The target is a BrnT family toxin from Archaeoglobales.

Target sequence: MRLVVKHHIAMKIAKKHGVAVAEVFEVLEGDFLYMRVKGNRYRIIGKTLGGRFLTIFVDKKGQIYELVTARDSTDSEKRLYKKKMEG

Starting binder sequence: MPNWELELVIDRDDGDGRRLTVYYRDLDTNTRGIVSEEFSSSKEARREVVAKISAFLDRVEAAA

Modelled complex:
Amino acid sequence: MRLVVKHHIAMKIAKKHGVAVAEVFEVLEGDFLYMRVKGNRYRIIGKTLGGRFLTIFVDKKGQIYELVTARDSTDSEKRLYKKKMEG
Amino acid sequence: MPNWELELVIDRDDGDGRRLTVYYRDLDTNTRGIVSEEFSSSKEARREVVAKISAFLDRVEAAA
Repeated sequence: MRLVVKHHIAMKIAKKHGVAVAEVFEVLEGDFLYMRVKGNRYRIIGKTLGGRFLTIFVDKKGQIYELVTARDSTDSEKRLYKKKMEG
Repeated sequence: MPNWELELVIDRDDGDGRRLTVYYRDLDTNTRGIVSEEFSSSKEARREVVAKISAFLDRVEAAA
């Protein structure tokens, strides 16, 4: 998997959602759910090493992904993660 | 204003390991480099990559 994070996206997620780029990478290095939401956009749901649930949106552009945004997961997204990752 | 990109590359192998590489690109000077490279899927290796990314970004921010 290859993910590009542009500077302005890194600043946006820090200011709007309190999410560091390092936390996005923690999620992607672990076990995560991913699903297409529309067109080339995917939603990723996973946990940081500290146990924070993040929902991450990326755009697939050929063989790479670009970070669109990242935020704390909603309660329904956490429940989906727990259901899929363990029964 | 800082003008950079990071690229995370995760290459999974057949075994228990994976290669985790973080590349940096300064778009103002068009310079490129490796921020971190790790050949393990352990929690310790993941923490190391994260620590190197955080330290690197702090240095870039301070130099800008």

Nothing here was measured: all structures and outcomes are computational predictions.

## Design 1

The edits are p.Glu5Gln, p.Leu6Glu and p.Val22Ile. In the binder's first strand, Glu5 touches target Val4 and Lys6, and Leu6 pairs backbones with target Val5. Leu6 and second-strand Val22 both meet target Phe25. In this model, the edits appear to leave the binder far worse at binding. No reliable complex emerges, probably because glutamate at position 6 brings a charge into a hydrophobic contact. The starting binder remains the working design.

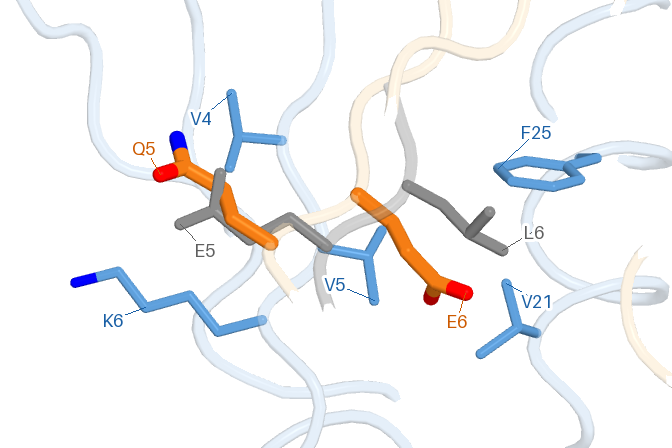
Edits p.Leu6Glu and p.Glu5Gln, with old side chains in gray, new ones in orange, and target residues including Val4, Lys6 and Phe25 in blue. The close-ups each come from a single predicted structure, whose polar contacts are dashed; the text goes by what most predictions agree on, which may be fewer bonds.

## Design 2

The edit p.Glu7Asp shortens a first-strand residue that forms a salt bridge with target Arg2 and touches target Val4. It weakens predicted affinity. Asp7 keeps the bridge but loses Val4, suggesting that reach matters here as well as charge. Glu7 stays.

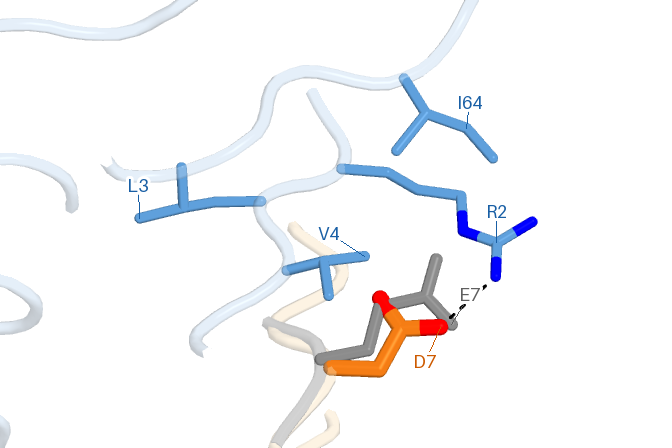
Edit p.Glu7Asp with target Arg2, Leu3, Val4 and Ile64.

## Design 3

This design combines p.Leu8Ser and p.Arg46Lys. First-strand Leu8 pairs with target Leu3 and touches target Phe25 and Leu28. In the binder's helix, Arg46 contacts target Glu26, Glu29 and Leu49. The computed effect is strongly unfavorable. The binder cannot be placed with confidence, perhaps because small, polar serine leaves the hydrophobic patch uncovered, though either edit could be responsible. Neither is kept.

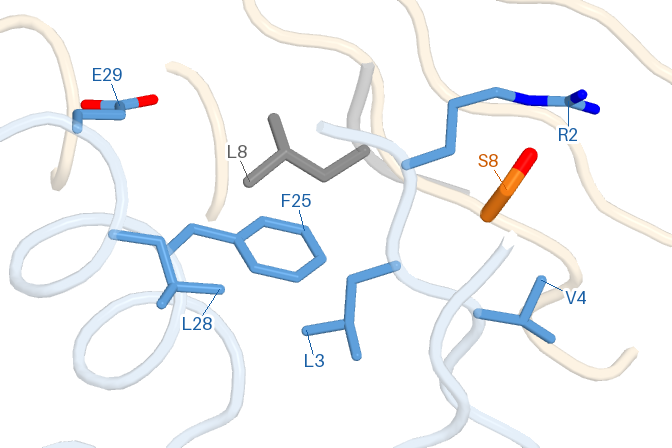
Edit p.Leu8Ser overlaid on the earlier pose, with target Leu3, Phe25 and Leu28.

## Design 4

The first strand receives p.Glu5Asn and p.Arg12Pro. Glu5 lies against target Val4 and Lys6, while Arg12 only grazes target Leu28 through Gly30. Compared with the working design, the pair produces about equivalent predicted binding. Asn5 keeps the same neighbors and Pro12 has no lasting contact, so neither original side chain seems essential here. The working design is unchanged.

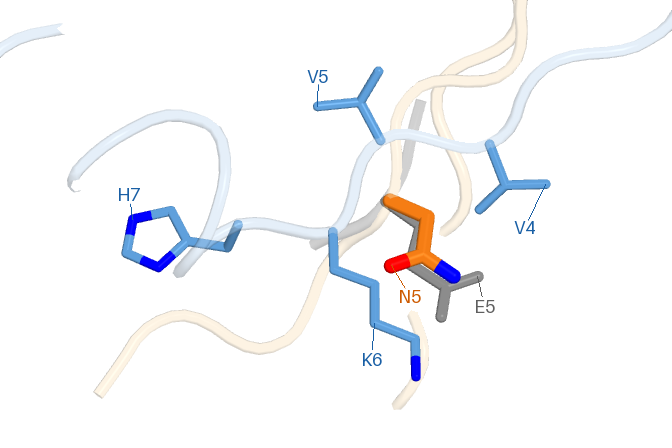
Edit p.Glu5Asn with target Val4 through His7.

## Design 5

The edit p.Lys43Arg changes a binder helix residue with no consistent target contact. In this model, it appears to leave binding no better or worse. Arg43 merely brushes target Leu49, presumably too lightly to matter, and is not adopted.

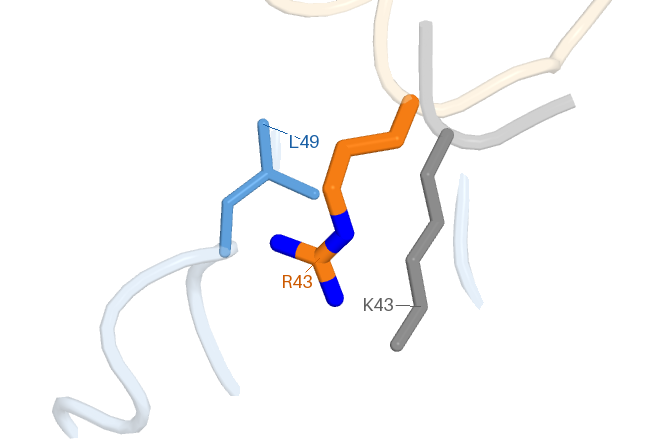
Edit p.Lys43Arg with target Leu49.

## Design 6

The edits p.Trp4Ser, p.Glu5Tyr and p.Val9Asp all fall in the first strand. Trp4 rests on target His7 and Ala10, Glu5 on target Val4 and Lys6, and Val9 on target Arg2. The set sharply weakens predicted affinity and is dropped. No dependable binding mode remains. Losing the tryptophan ring may contribute, as may aspartate's poor suitability for strands.

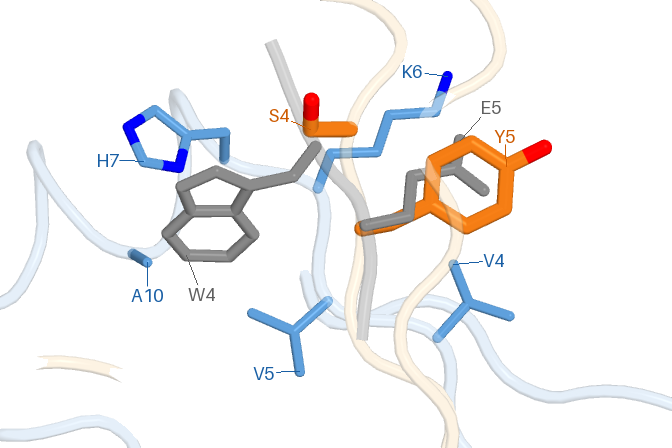
Edits p.Glu5Tyr and p.Trp4Ser with target Val4, Lys6, His7 and Ala10.

## Design 7

Here p.Arg12Lys accompanies p.Arg47Ile. Binder Arg12 skims target Leu28 through Gly30, and helix residue Arg47 touches target Leu49. The prediction shows essentially no effect. Lys12 grazes target Gly30 and Ile47 falls out of contact, suggesting that both positions are peripheral. Neither edit is retained.

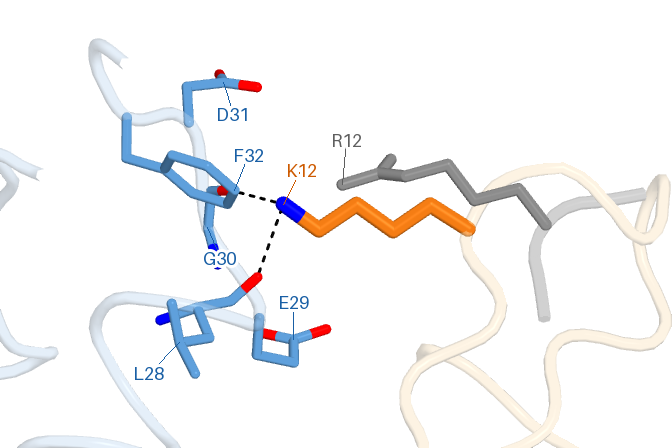
Edit p.Arg12Lys with target Leu28, Glu29 and Gly30.

## Design 8

The edit p.Glu5Arg reverses the charge of the binder residue beside target Val4 and Lys6. Against the working design, it produces roughly equivalent modelled binding. Arg5 keeps both contacts despite the nearby positive charge of Lys6, so charge pairing seems unimportant here. Glu5 stays.

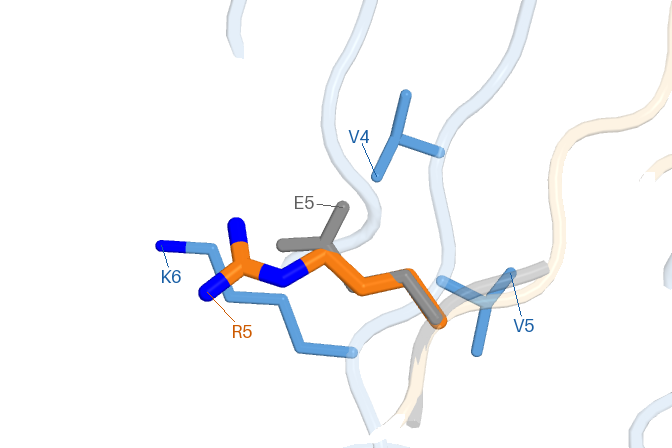
Edit p.Glu5Arg with target Val4, Val5 and Lys6.

## Design 9

The edit p.Trp4Leu replaces the binder ring that lies over target His7 and Ala10. In this model, it appears to leave the binder worse at binding. Leu4 preserves the backbone hydrogen bond to target His7 but loses the side-chain packing, probably because leucine cannot cover the same surface. Trp4 stays.

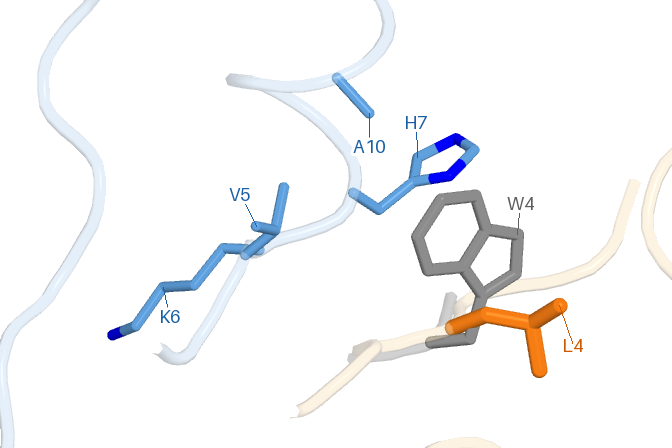
Edit p.Trp4Leu with target His7 and Ala10.

## Design 10

The edits are p.Leu6Met, p.Ile10Tyr and p.Leu20His. Binder Leu6 touches target Phe25, Ile10 pairs with target Met1 and meets target Leu28 and Glu29, and second-strand Leu20 also meets Glu29. Together they weaken predicted affinity and are set aside. Met6 and His20 keep the old contacts, while Tyr10 trades packing against target Glu29 for Met1 and hydrogen-bonds to the target Leu28 backbone. These contacts do not explain the decline.

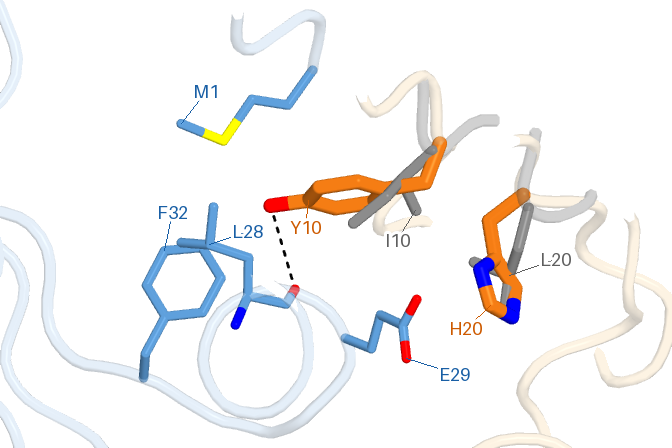
Edits p.Ile10Tyr and p.Leu20His with target Met1, Leu28 and Glu29.

## Design 11

The edit p.Ile53Leu alters a binder helix residue touching target Phe25. The computed effect is strongly favorable, and this becomes the working design. Leu53 reaches target Ala22 as well as Phe25. Elsewhere, binder Ile10 gains target Phe25, and binder Arg12 and Arg18 make new polar contacts with target Glu29, although binder Leu8 loses its packing. Leucine favors helices more than isoleucine does and branches farther from the backbone, which may seat the helix better.

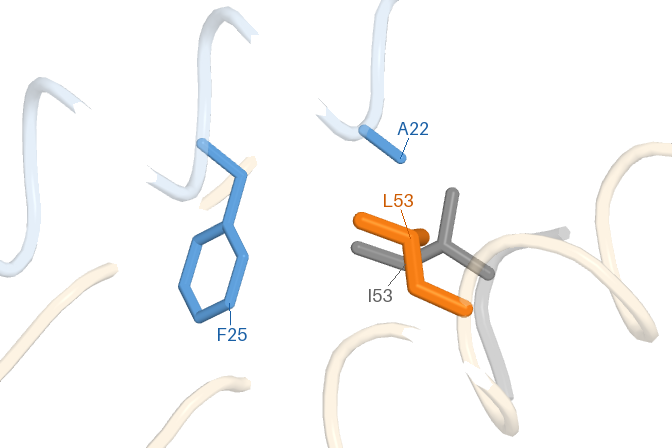
Edit p.Ile53Leu with target Ala22 and Phe25.

## Design 12

The binder helix receives p.Lys43Arg and p.Val50Ser. Lys43 now grazes target Leu49, and Val50 sits against target Phe25 and Glu26. Compared with the working design, the pair produces tighter predicted binding, and both edits carry forward. Arg43 hydrogen-bonds to the target Leu49 backbone, while Ser50 keeps valine's contacts and adds a hydrogen bond to target Glu26. Since p.Lys43Arg alone was neutral, serine may be the main contributor, but that comparison predates Leu53.

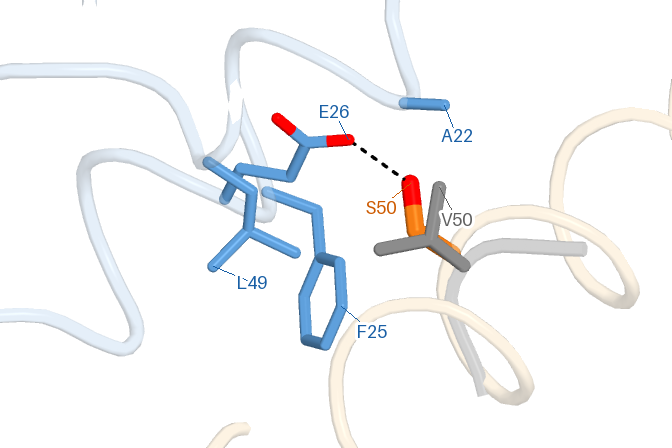
Edit p.Val50Ser with target Ala22, Phe25, Glu26 and Leu49.

## Design 13

This design combines p.Leu6Asn, p.Ile10Phe and p.Leu20Phe. Binder Leu6 pairs with target Val5, Ile10 touches target Phe25, Leu28 and Glu29, and Leu20 also meets Phe25. In this model, the edits appear to make binding far worse, and they are discarded. No trustworthy complex forms. The new rings may crowd target Phe25, or asparagine may unsettle the pairing strand.

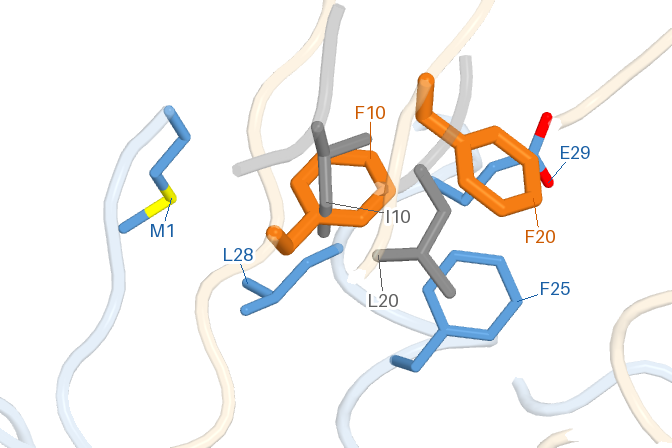
Edits p.Ile10Phe and p.Leu20Phe overlaid on the earlier pose, with target Phe25, Leu28 and Glu29.

## Design 14

The edits are p.Ile10Met and p.Arg46Ile. Binder Ile10 contacts target Phe25, Leu28 and Glu29, while Arg46 touches target Leu49 and forms a salt bridge with Glu29. The pair greatly weakens predicted affinity and is not kept. Met10 adds packing against target Met1, whereas Ile46 loses the bridge and lies against target Glu26 and Glu29. A hydrophobic group beside those acids is a plausible cause, though it is not tested alone.

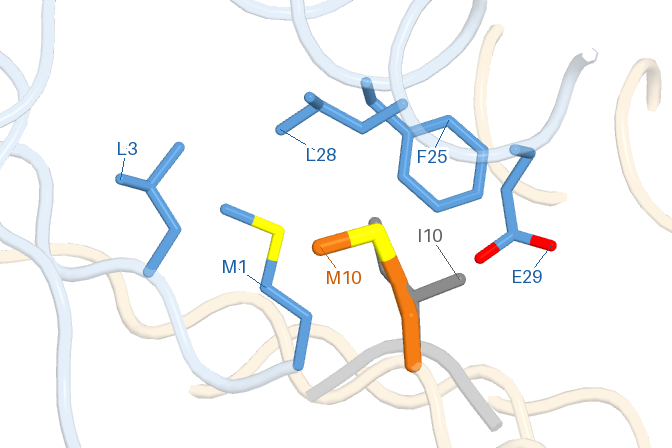
Edit p.Ile10Met with target Met1, Phe25, Leu28 and Glu29.

## Design 15

Here p.Glu7Tyr and p.Leu8Trp join p.Glu61Tyr. Binder Glu7 bridges to target Arg2, Leu8 pairs with target Leu3, and helix residue Glu61 hydrogen-bonds to target His7. The modelled effect is strongly unfavorable, so the working design stands. Both tyrosines lose the polar bonds of the glutamates they replace, while Trp8 reaches target Leu3, Val5, Val21, Val24 and Phe25. The extra packing apparently cannot offset those losses, and the bulk may itself distort the fit.

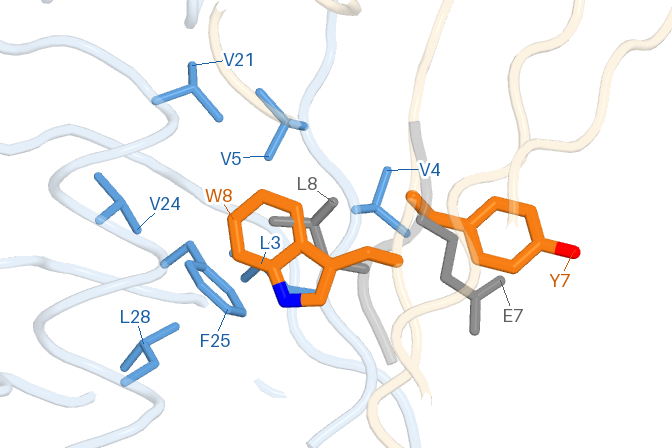
Edits p.Leu8Trp and p.Glu7Tyr with target Leu3, Val4, Val21, Val24 and Phe25.

## Design 16

The edits are p.Val9Asn, p.Leu20Asn and p.Glu61Gly, at binder residues that contact target Arg2, Phe25 and His7, respectively. Relative to the working design, they produce looser predicted binding and are dropped. Asn20 gains a hydrogen bond to target Glu29, but Asn9 hardly reaches the target and Gly61 loses the His7 bond. Those losses may outweigh the gain, and glycine also tends to destabilize helices.

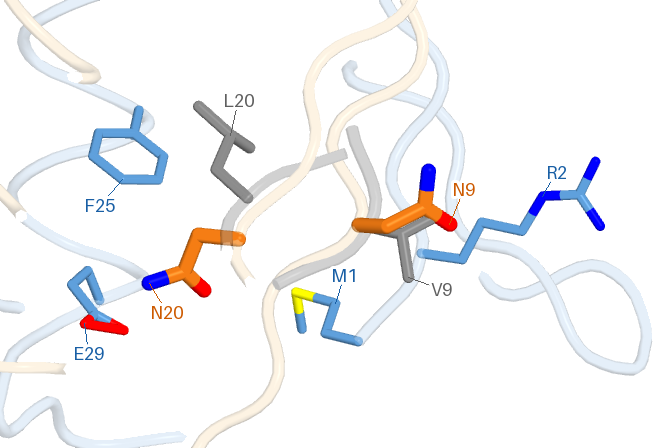
Edits p.Leu20Asn and p.Val9Asn with target Met1, Arg2, Phe25 and Glu29.

## Design 17

This design combines p.Ile10Leu, p.Leu20Ile and p.Leu57Tyr. Binder Ile10 and Leu20 both touch target Phe25, and helix residue Leu57 rests on target Val21. In this model, the set appears to leave the binder much worse at binding, and it is not retained. The binder's placement becomes uncertain. Tyrosine may be too large beside Val21, though the altered branching at positions 10 and 20 could also matter.

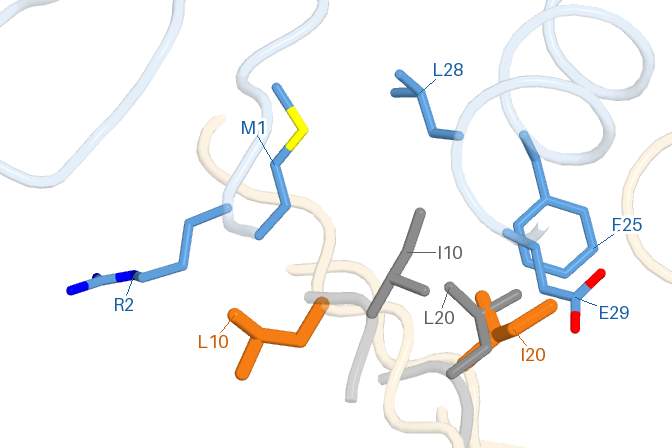
Edits p.Ile10Leu and p.Leu20Ile overlaid on the earlier pose, with target Met1, Phe25 and Leu28.

## Design 18

The edits are p.Ile10Met, p.Ser41His and p.Leu57Ile. Binder Ile10 meets target Phe25, Leu28 and Glu29, loop residue Ser41 has no stable contact, and Leu57 touches target Val21. The set improves predicted affinity and joins the working design. Met10 trades packing against target Glu29 for Met1, His41 hydrogen-bonds to the target Glu29 backbone, and Ile57 keeps Val21. The new contacts may explain the gain, but no edit is isolated. Binder Arg46 loses its salt bridge here too, so the decline in design 14 more likely reflects isoleucine at position 46 than Met10 or the missing bridge alone.

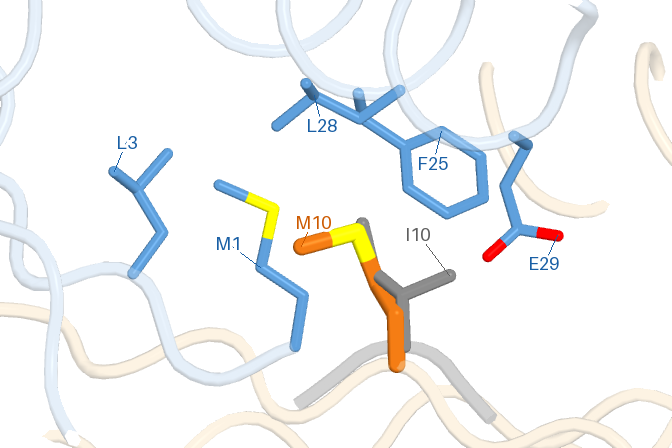
Edit p.Ile10Met with target Met1, Leu3, Phe25 and Leu28.

## Design 19

Here p.Ile34Thr and p.Phe39Tyr in the third strand accompany p.Arg47Ala in the helix. Binder Ile34 makes no regular target contact, Phe39 lies against target Phe25 and Glu29, and Arg47 skims target Leu49. The computed effect is strongly unfavorable, and none is kept. No credible complex results. The added hydroxyl at position 39 may fit poorly, or threonine may weaken the binder's own fold.

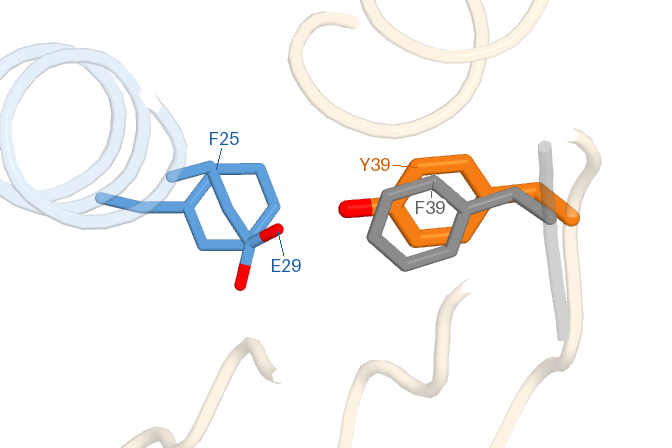
Edit p.Phe39Tyr overlaid on the earlier pose, with target Phe25 and Glu29.

## What the target favors

Design 18 is the best overall, with a confidently modelled interface and far better predicted binding than the start. It carries p.Ile10Met, p.Ser41His, p.Lys43Arg, p.Val50Ser, p.Ile53Leu and p.Leu57Ile.

Final sequence: MPNWELELVMDRDDGDGRRLTVYYRDLDTNTRGIVSEEFSHSREARREVSAKLSAFIDRVEAAA

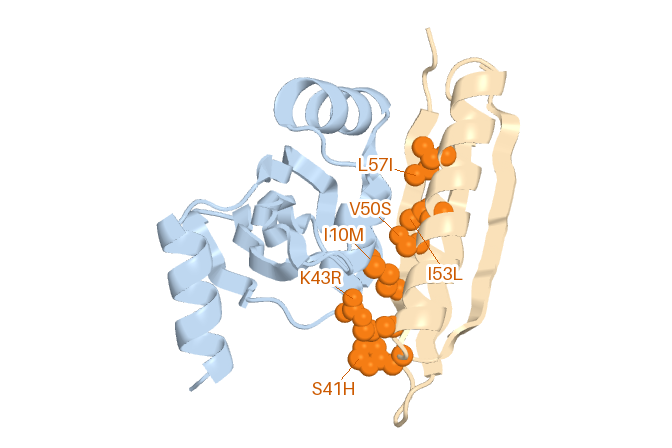
The final complex, with the target in pale blue, the binder in pale orange and side chains that differ from the start as orange spheres.

The predictions favor a binder strand whose positions 4, 6, 8 and 10 pair backbones with target His7, Val5, Leu3 and Met1. Along it, they prefer a broad tryptophan ring at 4, leucines at 6 and 8, glutamate's reach at 7, and methionine or isoleucine at 10. Position 5 tolerates acidic, neutral polar and basic side chains.

Around target Val21, Ala22 and Phe25, they favor closely fitted hydrophobic side chains. Binder Leu53 has the clearest support, with Leu20, Phe39 and Ile57 alongside it. At the rim, the favored designs offer hydrogen-bond donors: Ser50 to target Glu26, Arg12, Arg18 and His41 to target Glu29, and Arg43 to the target Leu49 backbone.

The predictions argue against shrinking binder Trp4 or Glu7. Less certainly, because the edits came in groups, they also disfavor polar residues at 6 and 8, new aromatic bulk at 8, 10, 20 and 57, tyrosine at 39, and replacing Arg46 or Glu61.